# Substitutions in a minibinder against an Atopobiaceae helix-turn-helix domain-containing protein

Target sequence: MAADQAGSRTDNGHRGESPAVPRNEEDLERIARICAAGADGDLWMDTRSVELYLGISRRTLYRLVKNGAIPVSRVGRRIRVSKRALDAAVAAGLVW

Starting binder sequence: SPPPSPEEAARIYAELQPEFQRILEADDDRLLTDFIQENRGVLPDSHLADFVLRYIAYRRRRRARQ

The two are predicted to dock like this:
């Protein structure tokens, strides 16, 4: 009987959802671009940039897109999000 | 509140260097991300971007020695 010594009382109801953190150098470069975006210019963000910017999981992002809470544009199979439009939506209380 | 003047921003940027040095040495992206979030609205975005770029450069130098 190879019983799992630590897991007998663990509640494992949560799976696969965690807030976005940078995982590689490309993510850090995304964060730098988000930080450098000025008030006078827009930034078109891919979905990963939005995850990092808002600190949300990929699952949460797609839920918000599906519900219409996040304004998106589609370019082929890709989603693009204007930072300016996103900031306006957040300010209006339409996200969360 | 109004954005910091360039002089105030430079002062805050300088004050944060010891903490940032510890983050560089920790090489921990979560600590970097927390540091950036904590200082949003306090520093101009250009200074925050500078911290991120310095973090990347430092990591590259460290990993190139491996």
């Amino acid at each position: 009987m190879a019983a799992d010594q630590a897991g007998s009382r663990t509640d494992n109801g949560h799976r696969g959802e965690s807030p976005a953190v940078p995982r590689n150098e490309e993510d850090l470069e995304r964060i730098a671009r988000i930080c450098a975006a000025g008030a006078d210019g827009d930034l078109w963000m891919d979905t990963r940039s939005v995850e990092l910017y808002l600190g949300i999981s990929r699952r949460t992002l797609y839920r918000l897109v599906k519900n219409g809470a996040i304004p998106v544009s589609r370019v082929g199979r890709r989603i693009r999000v204007s930072k300016r439009a996103l900031d306006a939506a957040v300010a209006a209380g339409l996200v969360w | 509140s109004p954005p910091p003047s360039p002089e105030e921003a430079a002062r805050i940027y300088a004050e944060l260097q010891p903490e940032f040095q510890r983050i560089l040495e920790a090489d921990d992206d979560r600590l970097l991300t927390d540091f950036i979030q904590e200082n949003r609205g306090v520093l101009p975005d250009s200074h925050l971007a500078d911290f991120v770029l310095r973090y990347i450069a430092y990591r590259r130098r460290r990993r190139a020695r491996q």

The target was a helix-turn-helix domain-containing protein from Atopobiaceae. Helix 3 of the 66-residue starting binder lay along a target helix, from acidic E25 and E29 to nonpolar L28, A32, C35 and A36. Binder helix 2 reached a target loop at P22.

All structures and changes in binding described here came from computation, with nothing measured. Each mutant was compared with the reference, meaning the best design so far.

## R60N

Binder R60, in helix 3, formed salt bridges with target E25 and E29. According to the model, R60N likely diminished binding. The mutant had no reliable pose, but a short, neutral asparagine presumably could not replace those charge pairs. R60 stayed.

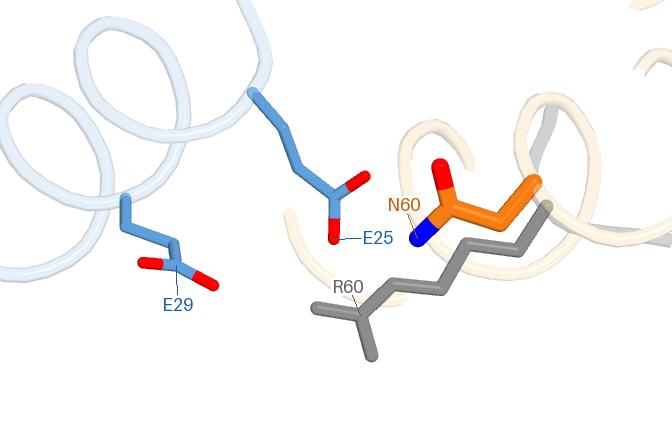
R60N laid onto the reference pose near target E25 and E29, with the old side chain gray, the new one orange and target residues blue. These views use one predicted model apiece and draw its polar contacts as dashes; the text follows the consensus of the predictions, so the two can differ.

## A49T

Binder A49, in helix 3, rested against target C35 and A36. As a result of A49T, predicted affinity decreased. The binder's placement was uncertain, though threonine's branched side chain may have suited this helical position poorly. Alanine was retained.

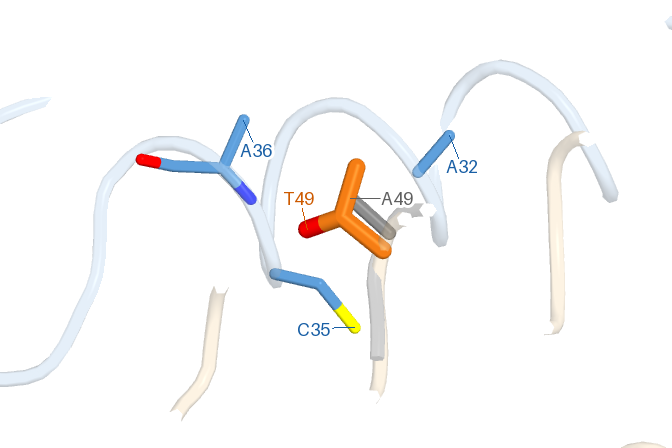
A49T beside target A32, C35 and A36.

## A49Q

Glutamine was next tried at the same contact with target C35 and A36. Upon A49Q, the complex was predicted to form about as readily. No dependable pose emerged to explain this, but size alone evidently did not account for the threonine result. The reference was unchanged.

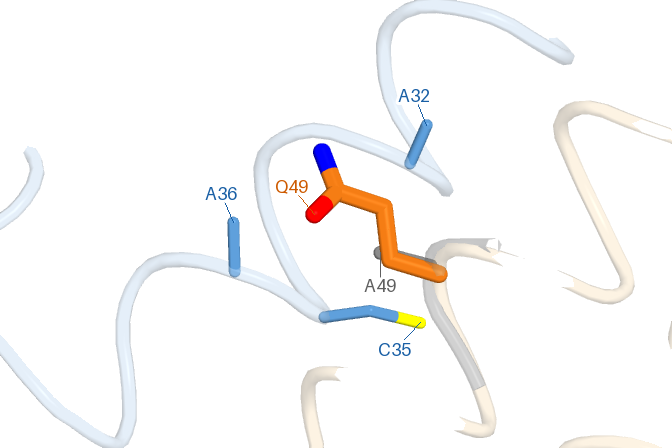
A49Q beside target A32, C35 and A36.

## D29N

Binder D29, in helix 2, touched target P22 and L28. With D29N in place, the binder was predicted to bind much more tightly. N29 stayed against P22 and hydrogen-bonded to its backbone, while binder V52 gained contact with target I31. The likely reason was that an amide can donate a hydrogen bond to a backbone carbonyl, which a charged aspartate cannot. This mutant became the reference.

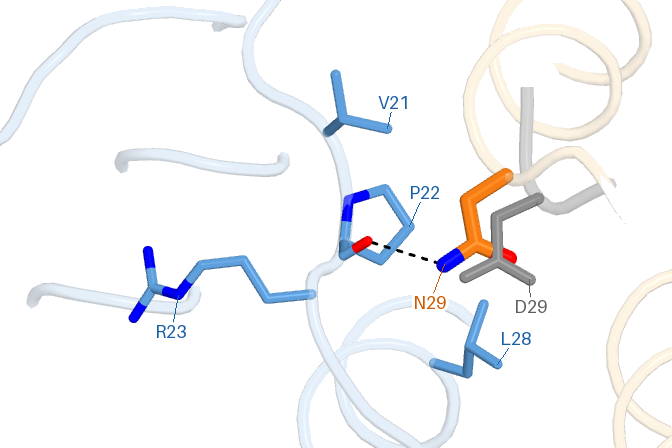
D29N with target V21, P22, R23 and L28.

## N29F

Phenylalanine then replaced binder N29, the hydrogen-bond partner of target P22. Relative to the reference, computed affinity following N29F decreased. The ring touched target P22, R23, N24 and L28, but the hydrogen bond disappeared and helix 3 contacts rearranged. Broader packing apparently did not compensate for the lost polar interaction, and N29 stayed.

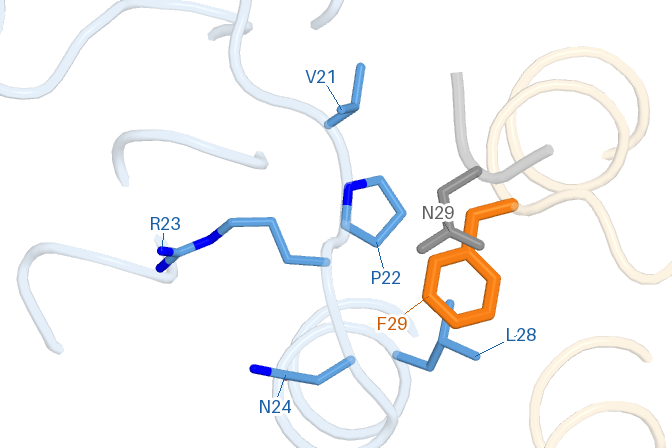
N29F with target V21, P22, R23, N24 and L28.

## L48R

Binder L48, in helix 3, lay against target C35. Predicted binding after L48R was much stronger. Arginine kept that contact, and the gains appeared elsewhere: binder Q37 hydrogen-bonded to the backbone of target Y53 and met L54, while binder D45 reached target C35. Binder V52 lost contact with target I31. Arginine may have settled the binder in a position that engaged this additional patch. L48R was carried forward with D29N.

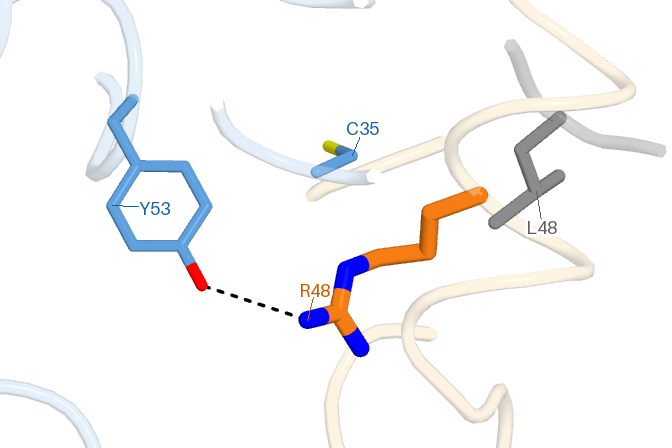
L48R with target C35 and Y53.

## L32W

Binder L32, in helix 2, only grazed target L28. The model indicated that L32W likely diminished binding greatly. The mutant could not be placed reliably; one possibility is that the bulky indole disturbed the packing of the binder's own helices. Leucine stayed.

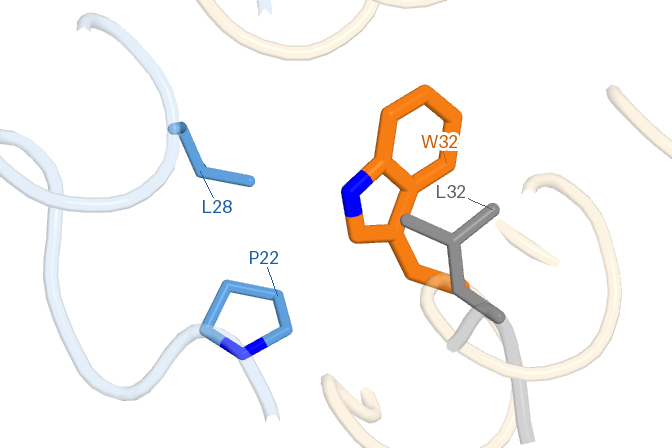
L32W near target P22 and L28.

## L53E

Binder L53, in helix 3, sat against target A32. With L53E, predicted affinity roughly held. Glutamate made only marginal contact with A32, suggesting that the leucine's packing had contributed little. The substitution was not kept.

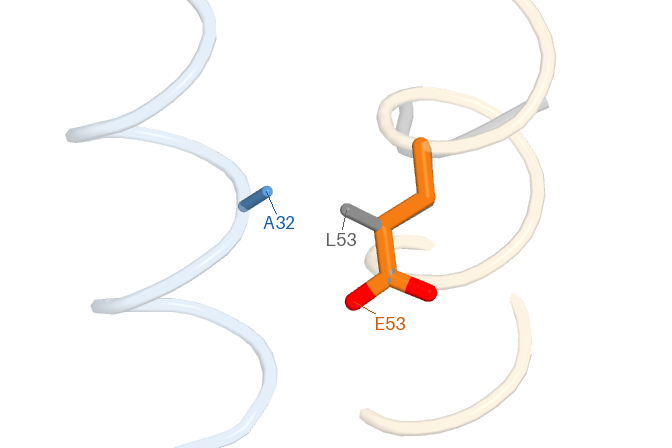
L53E near target A32.

## R48M

Binder R48, which contacted target C35, was changed to methionine. Upon R48M, the complex was predicted to form far less readily. Methionine still touched C35, but binder Q37 lost target Y53 and L54, and binder D45 lost a salt bridge with target K83. A long, flexible side chain therefore seemed insufficient without arginine's charged end. R48 remained.

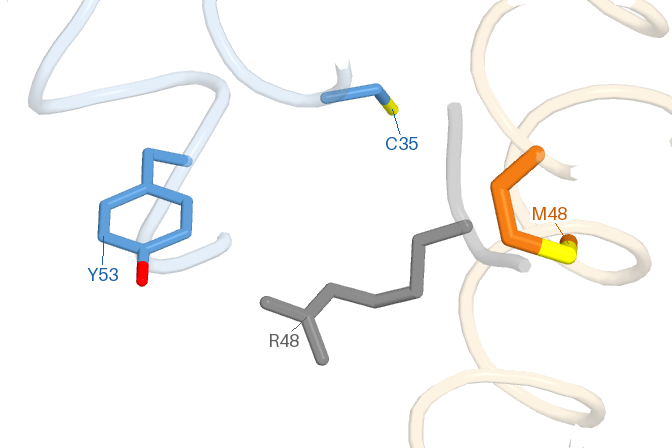
R48M with target C35 and Y53.

## R40H

Binder R40, in the loop between helices 2 and 3, hydrogen-bonded to the backbone of target Y53 and touched L54. Once R40H was introduced, the modelled binder bound more tightly. Histidine exchanged those contacts for a hydrogen bond to target D87 and packing against D87 and V90. Its compact polar ring probably suited this pairing of acidic and nonpolar neighbors. R40H joined D29N and L48R in the reference.

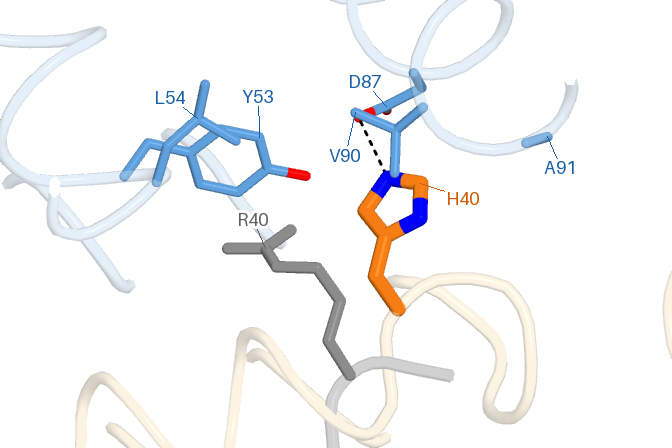
R40H with target Y53, L54, D87, V90 and A91.

## T33M

Binder T33, in helix 2, lightly brushed target P22, I31, L52 and G55. Following T33M, computed affinity was maintained near that of the reference. Methionine packed against P22 and I31, and binder H40 reached target W96, but binder Q37 lost target L54. Gains and losses may have cancelled, and T33 stayed.

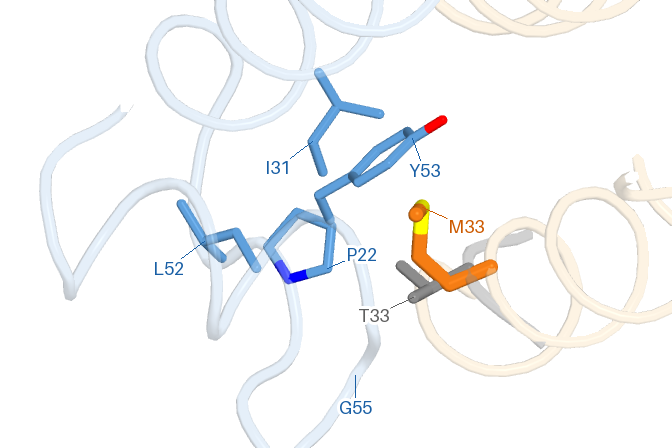
T33M among target P22, I31, L52, Y53 and G55.

## R60I

Isoleucine replaced binder R60, still paired with target E25 and E29. Predicted binding after R60I was much weaker. As with asparagine, no trustworthy pose resulted. Both substitutions removed a positive charge facing two glutamates, the likeliest shared cause. Arginine was retained.

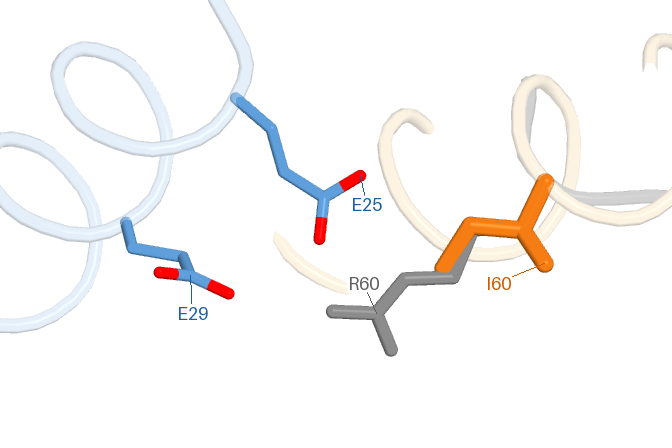
R60I laid onto the reference pose near target E25 and E29.

## D34R

Binder D34, in helix 2, had no consistent contact with the target. By the model's account, D34R likely had little effect on binding. Arginine found no steady partner either, which probably explained why reversing the charge was tolerated. The reference stood.

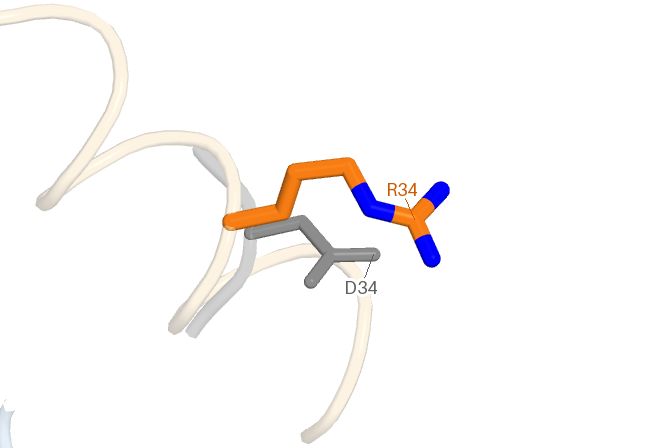
D34R, with no target residue close enough to be drawn.

## G41S

Binder G41, in the loop, also lacked a lasting target contact. After G41S, expected affinity held about level. Serine gained no stable contact itself. Elsewhere, binder T33 met target P22 and binder H40 hydrogen-bonded to target Y53, while binder R48 approached the similarly charged target K83. That repulsion may have offset the gains. Glycine stayed.

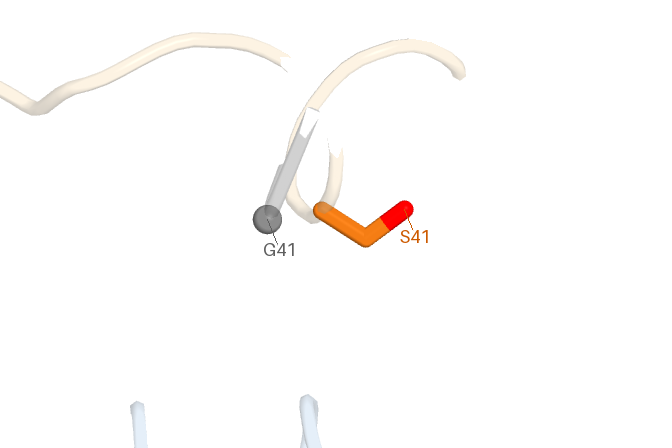
G41S, with no target residue near enough to show.

## L53R

Binder L53, against target A32, was this time changed to arginine. Upon L53R, the modelled complex formed about as readily. Arginine only skimmed A32, as glutamate had. Tolerance of either charge suggested a peripheral position, and leucine was left in place.

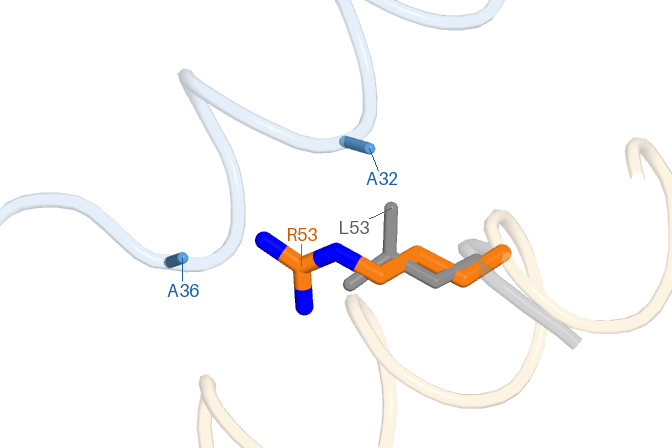
L53R near target A32 and A36.

## A49W

Tryptophan replaced binder A49 at its contact with target C35 and A36. Once it carried A49W, the binder was predicted to bind far more loosely. Its pose was unresolved, but the rigid indole probably could not fit where a methyl group had met the target helix, whereas flexible glutamine might have turned aside. A49 remained.

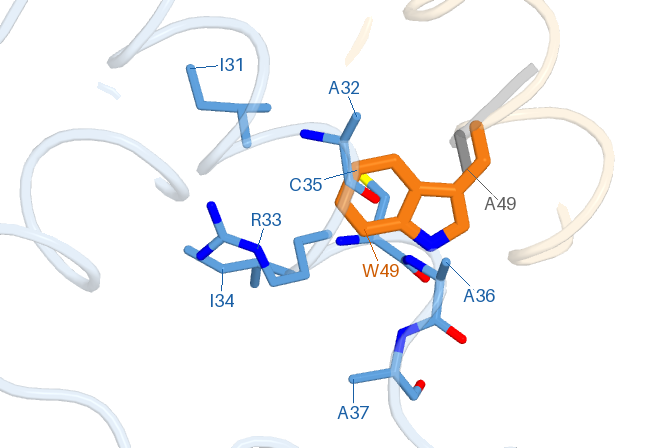
A49W laid onto the reference pose beside target residues I31 through A37.

## R48F

In the current reference, binder R48 touched target C35 and Y53 and hydrogen-bonded to Y53. Against that reference, computed affinity following R48F decreased sharply. Phenylalanine kept only C35, and the binder shifted. Binder T33 and D45 gained target P22 and G38, respectively, but binder Q37 lost target L54 and binder H40 lost target D87. The ring's inability to make arginine's hydrogen bond may have loosened this whole region. R48 stayed.

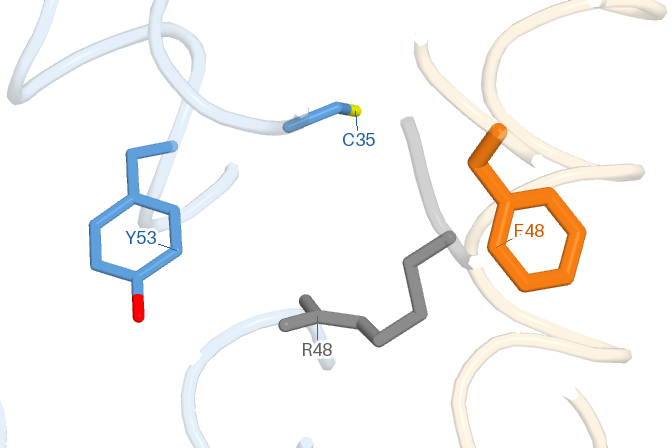
R48F with target C35 and Y53.

## R48L

The original leucine was restored in place of binder R48, the partner of target C35 and Y53. Predicted binding after R48L was much weaker. Leucine touched only C35, and although binder V52 regained target I31, binder Q37 and H40 again lost target L54 and D87. Every nonpolar residue tried here reached C35, so arginine's advantage probably lay in its polar end and the neighboring contacts it supported. The reversion was discarded.

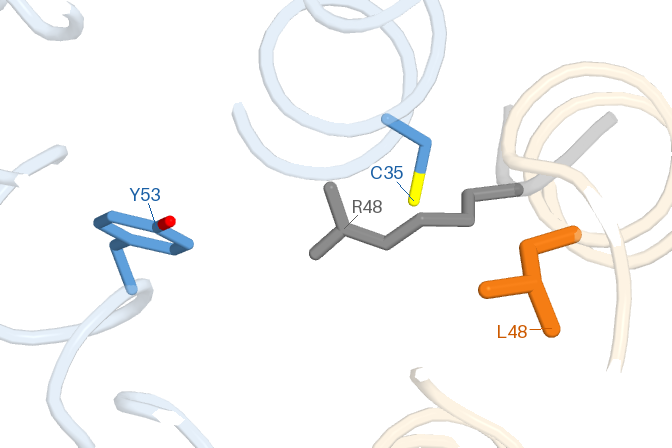
R48L with target C35 and Y53.

## H40N

Binder H40 hydrogen-bonded to target D87 and leaned on D87 and V90. From what the model said, H40N likely left binding about unchanged. Asparagine hydrogen-bonded to target Y53 and D87 but gave up the ring's packing, and binder D45 lost target C35. The bond to D87, which arginine had lacked, was plausibly the useful shared feature. H40 was retained.

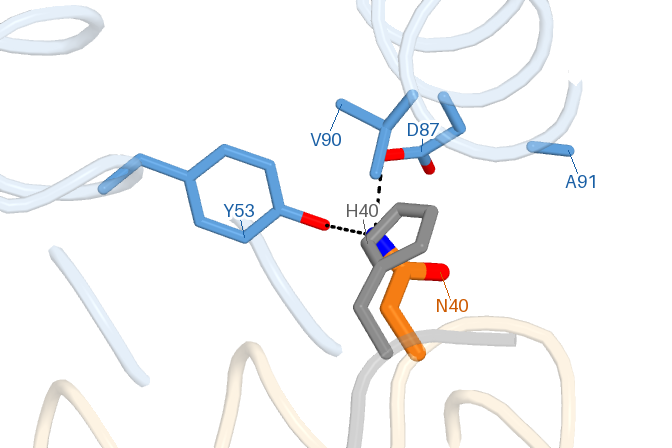
H40N with target Y53, D87, V90 and A91.

## The final design

The best design carried D29N, R40H and L48R. Its predicted binding was far better than that of the starting binder, and its interface was modelled with confidence.

Final binder sequence: SPPPSPEEAARIYAELQPEFQRILEADDNRLLTDFIQENHGVLPDSHRADFVLRYIAYRRRRRARQ

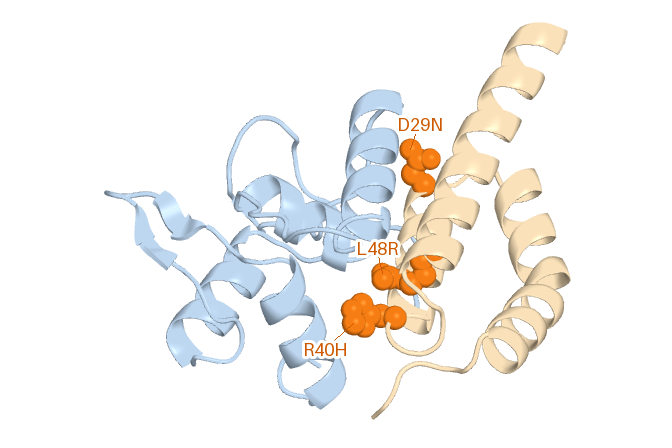
The final complex, with the target pale blue, the binder pale orange and the side chains changed by D29N, R40H and L48R as orange spheres.

## What this target wanted from a binder

The predictions favored a nonpolar contact strip surrounded by well-placed polar side chains. Binder A49, V52, Y55 and I56 covered target L28, A32, C35 and A36, although of these binder positions only 49 was varied, and nothing tried there improved on alanine. At the acidic end, binder R60 supplied positive charge to target E25 and E29, with binder R63 also pairing with E25.

The largest predicted gains came from asparagine at binder position 29, bonding to the backbone of target P22, and arginine at binder position 48, which ultimately engaged target C35 and Y53. At binder position 40, the predictions favored a compact hydrogen-bonding partner for target D87, either histidine or asparagine. The substitutions tried at binder positions 33, 34, 41 and 53 made little difference.

The predictions argued against neutral replacements for binder R60, nonpolar residues at 48, threonine or tryptophan at 49, and large aromatic side chains at 29 or 32.